Scientist: The target is a 2Fe-2S ferredoxin-type domain-containing protein from Bacteroidota: MPSDKSNIPLTLVYKGEYYPIRTYVNEYCSLMTLVSNRLAIPGFGLCCGMGSCGTCMVMMGSKHSSISRPVLACDIQVDDELSNTQINIPETRY

The starting binder is an antibody Fv: VH: EVTLKESGPALVKPTQTLTLTCTFSGFEFTNPELSLGWIRQPPGKALEWLANIYSDDDKRYNPSLKNRLTISKDTSKNQVVLTMTNMDPVDTATYYCARTYYSAVDVWGQGTMVTVSS VL: DIQMTQSPSSLSASVGDRVTITCLASEDFWLAFAWYQQKPGKAPKLLIYAADILESGVPSRFSGSGSGTDYTLTISSLQPEDFATYYCQQKVSGIATFGGGTKVEIK

Predicted complex (target, then binder):
Amino acid sequence: MPSDKSNIPLTLVYKGEYYPIRTYVNEYCSLMTLVSNRLAIPGFGLCCGMGSCGTCMVMMGSKHSSISRPVLACDIQVDDELSNTQINIPETRY
Amino acid sequence: EVTLKESGPALVKPTQTLTLTCTFSGFEFTNPELSLGWIRQPPGKALEWLANIYSDDDKRYNPSLKNRLTISKDTSKNQVVLTMTNMDPVDTATYYCARTYYSAVDVWGQGTMVTVSS
Amino acid sequence: DIQMTQSPSSLSASVGDRVTITCLASEDFWLAFAWYQQKPGKAPKLLIYAADILESGVPSRFSGSGSGTDYTLTISSLQPEDFATYYCQQKVSGIATFGGGTKVEIK
């Protein structure tokens, strides 16, 4: 079943809700595509091909740490470094 | 001070539809990380979550009851409304309005007892 | 579907005792885990959120912990006002589930 490949656990956080998910290396071409595929978030990633886009910005941290950093989800590869990360996605008005 | 107050009938006959209103005050329901909703507790039994509604009108329902539940809001009146169809004596419970922030219920209403009997 | 197994269903203890209540969650996701206290005739009250963070105004004798799917609430020195029923709760993808409750009786 799908879990044989899905060895990378991470958590998406949106509107104060926690969405634990599993993925595998290169299931999506970027974290942006992963988020867009797993959640329906209005306006996320809309202008991310223009080089000045904030619509794919997320806060990336670890599962057990309050320390997080802003990243552009389109610049983040889907690989083992996502394991046990928490991705906080701001509400984007559309 | 944040408050939630439930109102609705104390007695409902089997098969009727229950409508409960929660009037909230002390905060603006605009923060996307907040949700308002309903939790019930039959006498002497455990808590059971029913439904939540978010400021953007997104909704979540207890999967075992989703065909019987409708949640809505009227932000101009600071109200959240729960409708539960086809009431049965097993639905006799205290119904609480609840505010949730990051998966935890941080504010509870006083609760309103609803009895379902013929 | 999230299932929560809370144990024990009831216990009796003396003032000053250490009391431990356990919940077995279906998911290893401590950030969405909370504990509530309910006194007879009253609404529940949030004690602990994110598995181990005390809500404002909660006495320090209460503590929470989680390891994998096992979550515990500990009262380090039971006081008379701690007579109550305690509930755990987990929320995943917007769906909330409560444990069956633990009634704590003071001897």
């Amino acid at each position: 079943m799908p879990s044989d490949k899905s060895n990378i656990p991470l958590t998406l956080v949106y509107k104060g809700e926690y969405y634990p998910i599993r993925t595998y290396v290169n299931e999506y071409c970027s974290l942006m595509t992963l988020v867009s595929n797993r959640l329906a978030i209005p306006g996320f990633g809309l202008c991310c091909g223009m080089g000045s886009c904030g619509t794919c910005m997320v806060m990336m941290g670890s599962k057990h740490s309050s320390i997080s950093r802003p990243v552009l989800a389109c610049d983040i590869q889907v690989d083992d470094e996502l394991s046990n990360t928490q991705i906080n996605i701001p509400e984007t008005r559309y | 001070e944040v408050t939630l107050k439930e109102s609705g009938p104390a007695l409902v006959k089997p098969t009727q539809t229950l409508t409960l209103t929660c009037t909230f005050s002390g905060f603006e329901f605009t923060n996307p990380e907040l949700s308002l909703g309903w939790i019930r507790q039959p006498p002497g039994k455990a808590l059971e979550w029913l439904a939540n509604i978010y400021s953007d009108d997104d909704k979540r329902y207890n999967p075992s009851l989703k065909n019987r539940l409708t949640i809505s809001k009227d932000t101009s009146k600071n109200q959240v409304v729960l409708t539960m169809t086809n009431m049965d004596p097993v639905d006799t419970a205290t119904y609480y309005c609840a505010r949730t922030y990051y998966s935890a219920v941080d504010v509870w209403g006083q609760g309103t007892m609803v009895t379902v009997s013929s | 579907d999230i299932q929560m197994t809370q144990s024990p269903s009831s216990l009796s203890a003396s003032v000053g005792d250490r009391v431990t209540i356990t919940c077995l969650a279906s998911e290893d996701f401590w950030l969405a885990f909370a504990w509530y206290q309910q006194k007879p005739g009253k609404a529940p009250k949030l004690l602990i959120y994110a598995a181990d963070i005390l809500e404002s105004g909660v006495p320090s004798r209460f503590s929470g912990s989680g390891s994998g799917t096992d979550y515990t609430l500990t009262i380090s020195s039971l006081q008379p006002e701690d007579f109550a029923t305690y509930y755990c709760q987990q929320k995943v993808s917007g769906i909330a589930t409560f444990g069956g409750g633990t009634k704590v009786e003071i001897k």

Where do they meet?

Colleague: Mainly along the target's Lys15 to Pro20, a loop running into a strand. Heavy Asp56 and heavy Asp58 form salt bridges with Lys15, light Lys91 pairs with Glu17, and both chains pack around Tyr18. Target Glu91, Lys63 and His64 offer further contacts. Binder residues are always marked heavy or light, and numbering is sequential along each chain. Structures and outcomes alike are computed, with no lab measurement behind them.

Scientist: Does the light W30P/S93N design enhance binding to the target?

Colleague: No, predicted binding is about unaltered, so the start remains the current lead. Proline gives up light Trp30's hydrogen bond and packing with His64, and light Asp28 loses its hold on Lys63. Light Asn93 keeps the serine's backbone hydrogen bond to Tyr18. The contacts don't explain why the losses cost so little.

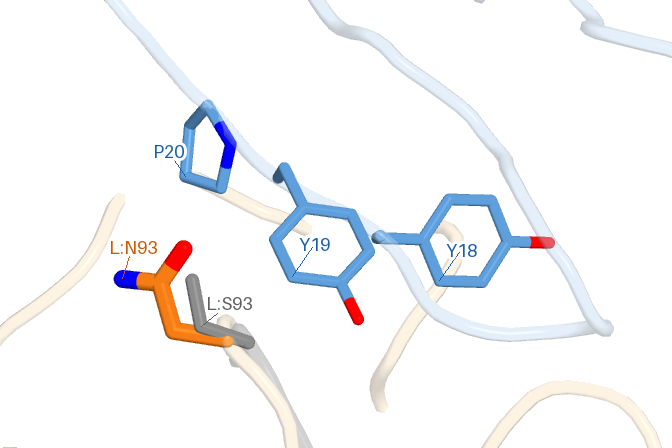
Light S93N beside target Tyr18, Tyr19 and Pro20, with the old side chain gray, the new one orange and the target's residues blue. Only one of the repeated predictions is pictured each time, with dashes for its possible hydrogen bonds; the discussion ignores those that don't recur across predictions.

Scientist: What would you expect from heavy Y54H with light L31E?

Colleague: Expect stronger binding, probably, and this becomes the current lead. Heavy His54 still lies against Glu17 but trades the tyrosine's hydrogen bond there for one to the Lys15 backbone. Light Glu31 retains the leucine's contact with Tyr18 and adds hydrogen bonding to His64, which a leucine side chain cannot offer. Either mutation could be responsible.

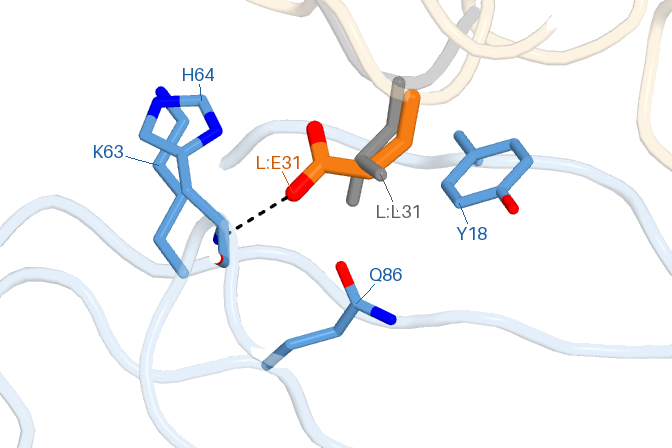
Light L31E with target Tyr18, Lys63 and His64.

Scientist: Will heavy S103M with light S93N let the binder engage the target more strongly?

Colleague: Yes, more strongly in the prediction, and both carry forward. Heavy Met103 rests against Tyr18 as the serine did, and its longer, nonpolar side chain may suit the ring better. Light Asn93 preserves the backbone bond to Tyr18 but loses the packing on Tyr19. Neither mutation is tried alone, so the credit stays with the pair.

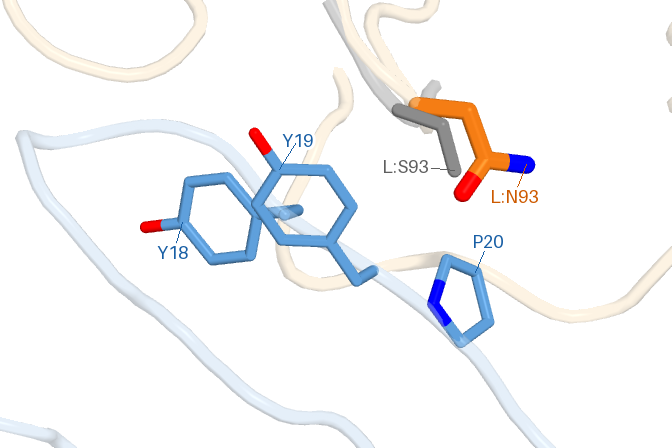
Light S93N next to target Tyr18, Tyr19 and Pro20.

Scientist: If heavy S35I/R60A were made, would you call the result a stronger or weaker binder?

Colleague: Much weaker, as modelled. In the current lead, heavy Ser35 only grazes Glu17, while heavy Arg60 hydrogen-bonds to Tyr19. This design has no reliable placement on the target, so its contacts are unknown. Alanine cannot supply that bond, and isoleucine might crowd the space near Glu17.

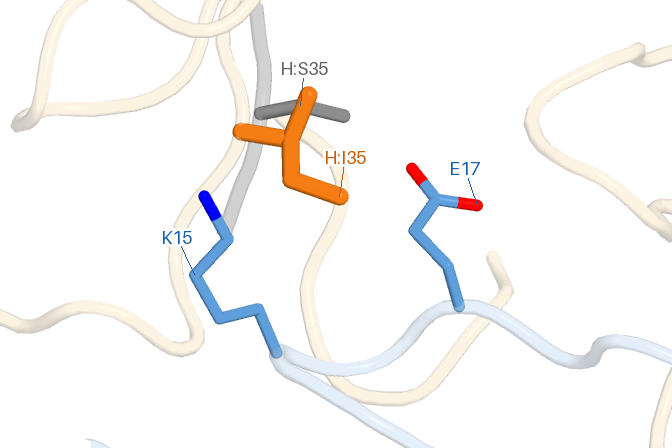
Heavy S35I near target Lys15 and Glu17.

Scientist: Good or bad for binding: heavy H54Y with light E31L?

Colleague: Bad, with a large predicted loss. In the current lead, heavy His54 now hydrogen-bonds to Glu17, and light Glu31 to Thr11 while touching Tyr18 and Lys63. Restoring the starting residues leaves no trustworthy bound structure. That supports the value of the pair without separating their contributions.

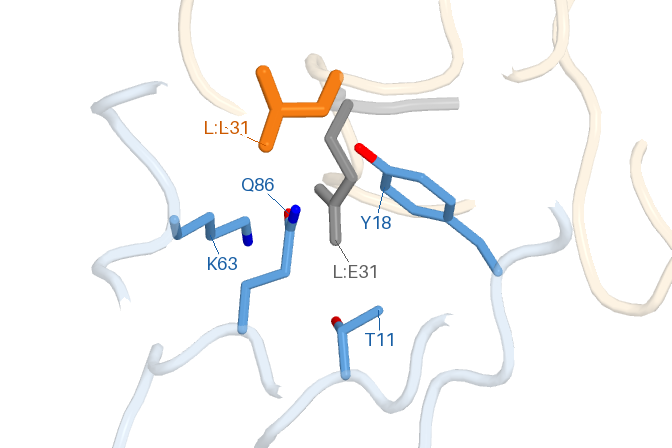
Light E31L among target Thr11, Tyr18 and Lys63.

Scientist: Does heavy R60G with light V92D enhance binding?

Colleague: No, it sharply reduces predicted binding, and the complex is too uncertain to read. Glycine removes the side chain that bonds to Tyr19. Light Val92 sits against Pro20, a nonpolar contact that a charged aspartate would probably suit poorly.

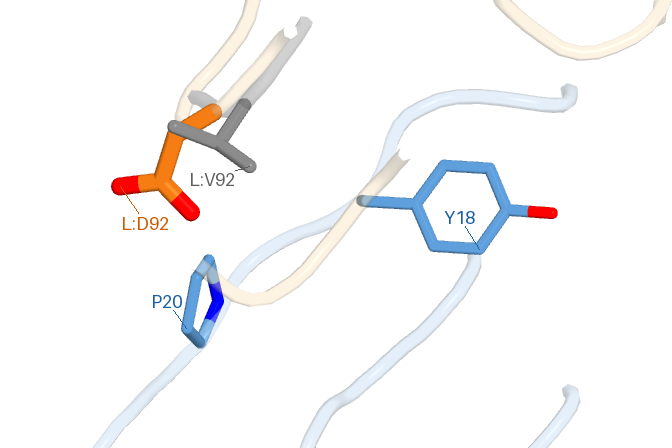
Light V92D laid onto the earlier design's pose, with target Tyr18 and Pro20.

Scientist: What would you expect if heavy P32D and light N93S were applied?

Colleague: Expect much weaker binding. Heavy Pro32 touches Glu91, and the aspartate, though it also reaches Lys15, brings a negative charge close to that glutamate. Heavy Glu33 loses its contact with Lys15 too. Light Ser93 keeps the backbone bond and regains Tyr19. Repulsion is a plausible cause, though the serine may contribute.

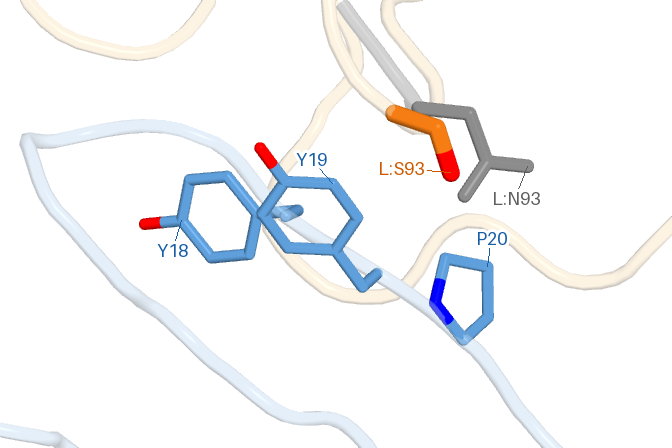
Light N93S alongside target Tyr18, Tyr19 and Pro20.

Scientist: Will heavy E33R/Y102H let the binder engage more strongly?

Colleague: No, far less strongly by prediction, with no dependable pose. Heavy Glu33 lies against Lys15 and Gly16, so arginine would put a positive charge near the lysine. Heavy Tyr102 covers Val13, Gly16 and Tyr18, a patch that the smaller, more polar histidine may fill less well.

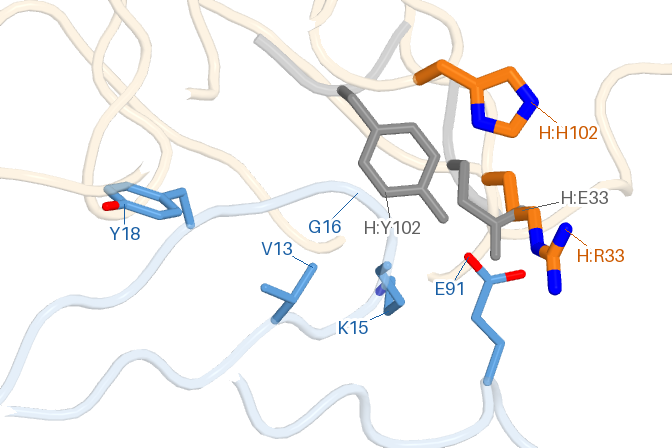
Heavy E33R/Y102H with target Val13, Lys15, Gly16 and Tyr18.

Scientist: Would you call heavy E33Q/H54W a stronger or weaker binder?

Colleague: Weaker, by a wide computed margin, and where it would sit is unclear. Glutamine preserves the size of heavy Glu33 but removes its charge beside Lys15. Tryptophan may be too bulky where heavy His54 fits against Lys15 and bonds to Glu17.

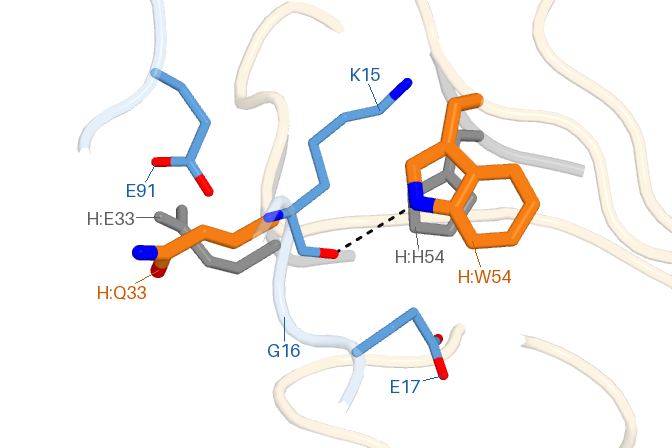
Heavy E33Q/H54W with target Lys15, Gly16 and Glu17.

Scientist: Good or bad for binding: light E31L/N93S?

Colleague: Bad, as predicted binding falls. Light Leu31 keeps only Tyr18, losing the glutamate's hydrogen bond to Thr11 and its contact with Lys63. Light Ser93 regains Tyr19, and light Gly94 adds a backbone hydrogen bond to Glu17, but these apparently don't compensate. Both designs that restore this leucine fare worse, which suggests a polar residue fits better.

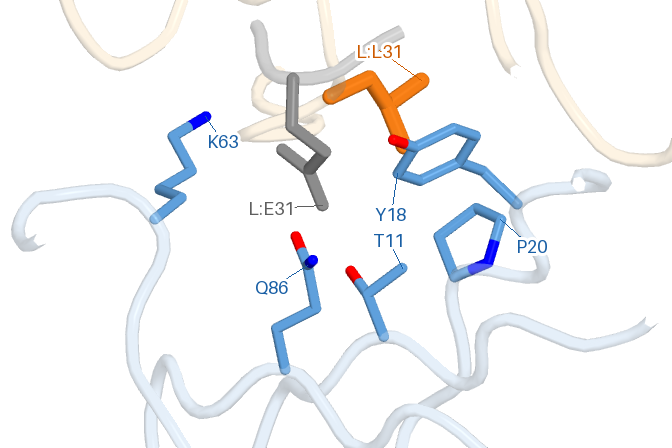
Light E31L near target Thr11, Tyr18, Pro20 and Lys63.

Scientist: Does the heavy D58F/R60Y design enhance binding?

Colleague: No, it greatly reduces modelled binding, and no credible arrangement emerges. Phenylalanine cannot replace heavy Asp58's salt bridge to Lys15. Tyrosine can form hydrogen bonds, but may lack the flexible reach that takes heavy Arg60 to Tyr19.

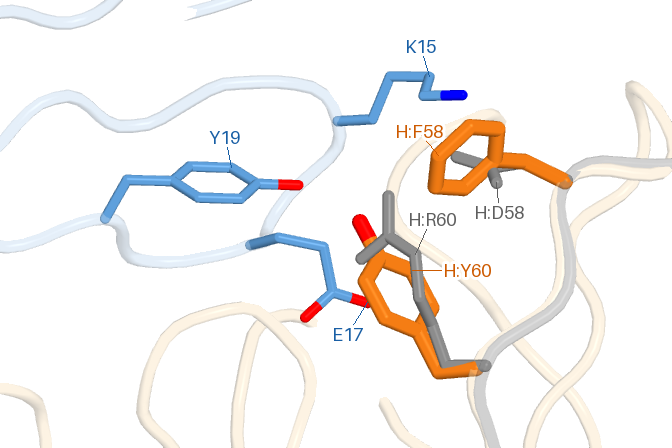
Heavy D58F/R60Y laid onto the earlier design's pose, with target Lys15, Glu17 and Tyr19.

Scientist: What would you expect from heavy R60S with light W30L?

Colleague: Expect far weaker binding, likely. The new contacts can't be assigned, but serine is probably too short to reach Tyr19, and leucine offers less surface than light Trp30, which now leans on Lys63. Each design replacing heavy Arg60 drops steeply, so it seems important, although another mutation always accompanies the change.

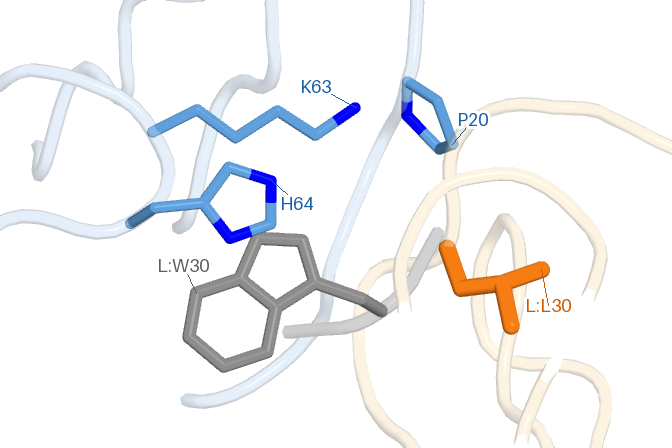
Light W30L laid onto the earlier design's pose, with target Pro20, Lys63 and His64.

Scientist: Will heavy D56G/D58N make the binder engage more strongly?

Colleague: No, it is predicted to engage much less strongly, without a settled position. Both aspartates form salt bridges with Lys15, and neither replacement is charged. Any relief from removing heavy Asp56's charge near Glu91 is presumably outweighed by losing those pairings.

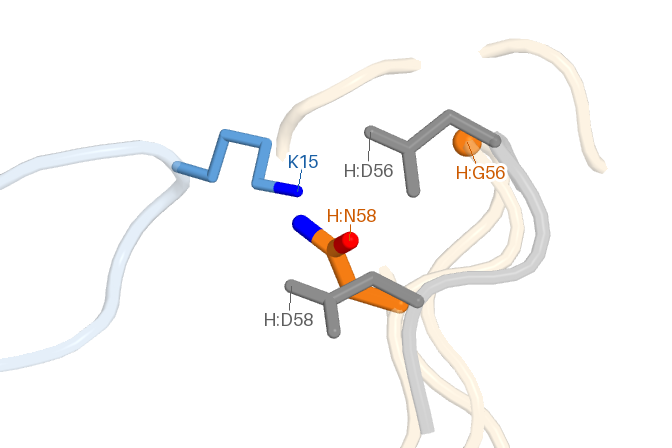
Heavy D56G/D58N laid onto the earlier design's pose, with target Lys15.

Scientist: If light D28Q/V92F were made, would the binder be stronger or weaker?

Colleague: Far weaker, the prediction says, and its bound geometry is unresolved. Light Asp28 holds Lys63 through a backbone hydrogen bond and a salt bridge, and glutamine cannot make the latter. Phenylalanine is nonpolar like light Val92, but may be too large to nestle against Pro20.

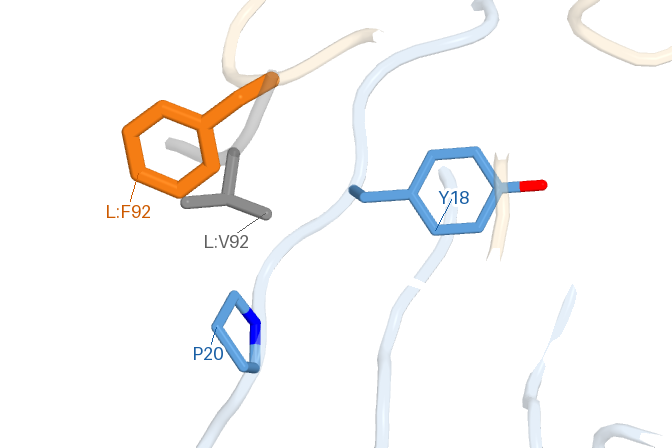
Light V92F beside target Tyr18 and Pro20.

Scientist: Good or bad for binding: heavy P32L with light F29L?

Colleague: Good, as computed, and this becomes the current lead. Heavy Leu32 keeps the proline's contact with Glu91 and adds Lys15, as aspartate did, but without the charge. Light Leu29 makes no lasting contact where the phenylalanine touched Pro20, yet neighboring light Trp30 gains Pro9 and Leu10, perhaps because the loop resettles. Heavy Glu33 replaces heavy Asp56 as the acid close to Glu91. Either mutation may drive the gain.

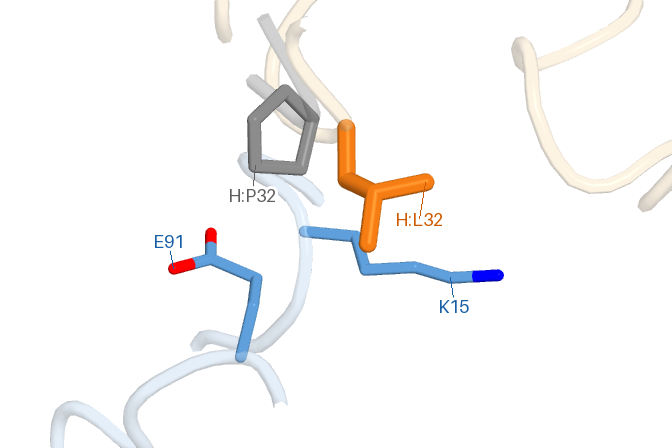
Heavy P32L with target Lys15 and Glu91.

Scientist: Does the light W30D/K91R design enhance binding?

Colleague: No, it reduces predicted binding. Light Trp30 spreads across Pro9, Leu10, Thr11, Pro20, Lys63, Asn84 and Thr85. Aspartate gains a hydrogen bond to Thr11 and a salt bridge to Lys63 but surrenders most of that surface. Light Arg91 maintains the lysine's salt bridge to Glu17, so lost packing is the likelier cause.

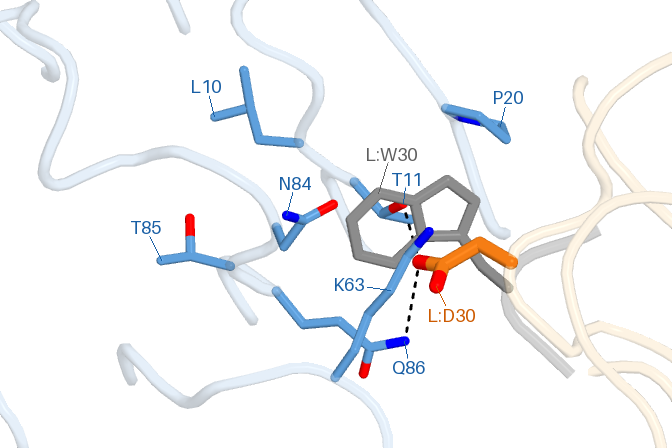
Light W30D among target Leu10, Thr11, Pro20, Lys63, Asn84 and Thr85.

Scientist: Which design comes out best overall?

Colleague: The one carrying heavy P32L/Y54H/S103M and light F29L/L31E/S93N: VH: EVTLKESGPALVKPTQTLTLTCTFSGFEFTNLELSLGWIRQPPGKALEWLANIHSDDDKRYNPSLKNRLTISKDTSKNQVVLTMTNMDPVDTATYYCARTYYMAVDVWGQGTMVTVSS VL: DIQMTQSPSSLSASVGDRVTITCLASEDLWEAFAWYQQKPGKAPKLLIYAADILESGVPSRFSGSGSGTDYTLTISSLQPEDFATYYCQQKVNGIATFGGGTKVEIK

Its predicted binding is far better than the start's, with moderate confidence in the modelled interface.

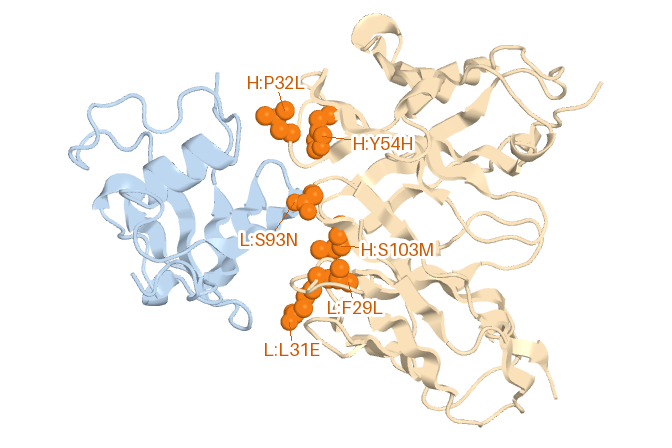
The whole final complex, with the target pale blue, the binder pale orange and side chains that differ from the start as orange spheres.

Scientist: So what does this target want from a binder?

Colleague: The predictions favor matched charges around a packed Tyr18, though paired mutations make each position's role an inference. That means acids at heavy 56 and 58 for Lys15, an acid at light 28 for Lys63, and a base at light 91 for Glu17. Heavy Tyr102 and heavy Met103 supply aromatic and nonpolar packing on Tyr18, while light 93 binds its backbone.

They also favor hydrogen bonds from heavy His54 to Glu17, heavy Arg60 to Tyr19, and light Glu31 to His64 or Thr11. The remaining packing suits a broad aromatic at light 30, a compact nonpolar residue at light 92, and an uncharged one such as leucine at heavy 32.

They argue against stripping the acids around Lys15, including heavy Glu33, replacing heavy Arg60, putting an acid at heavy 32 beside Glu91, adding bulk at heavy 54, or placing charge or bulk at light 92 against Pro20.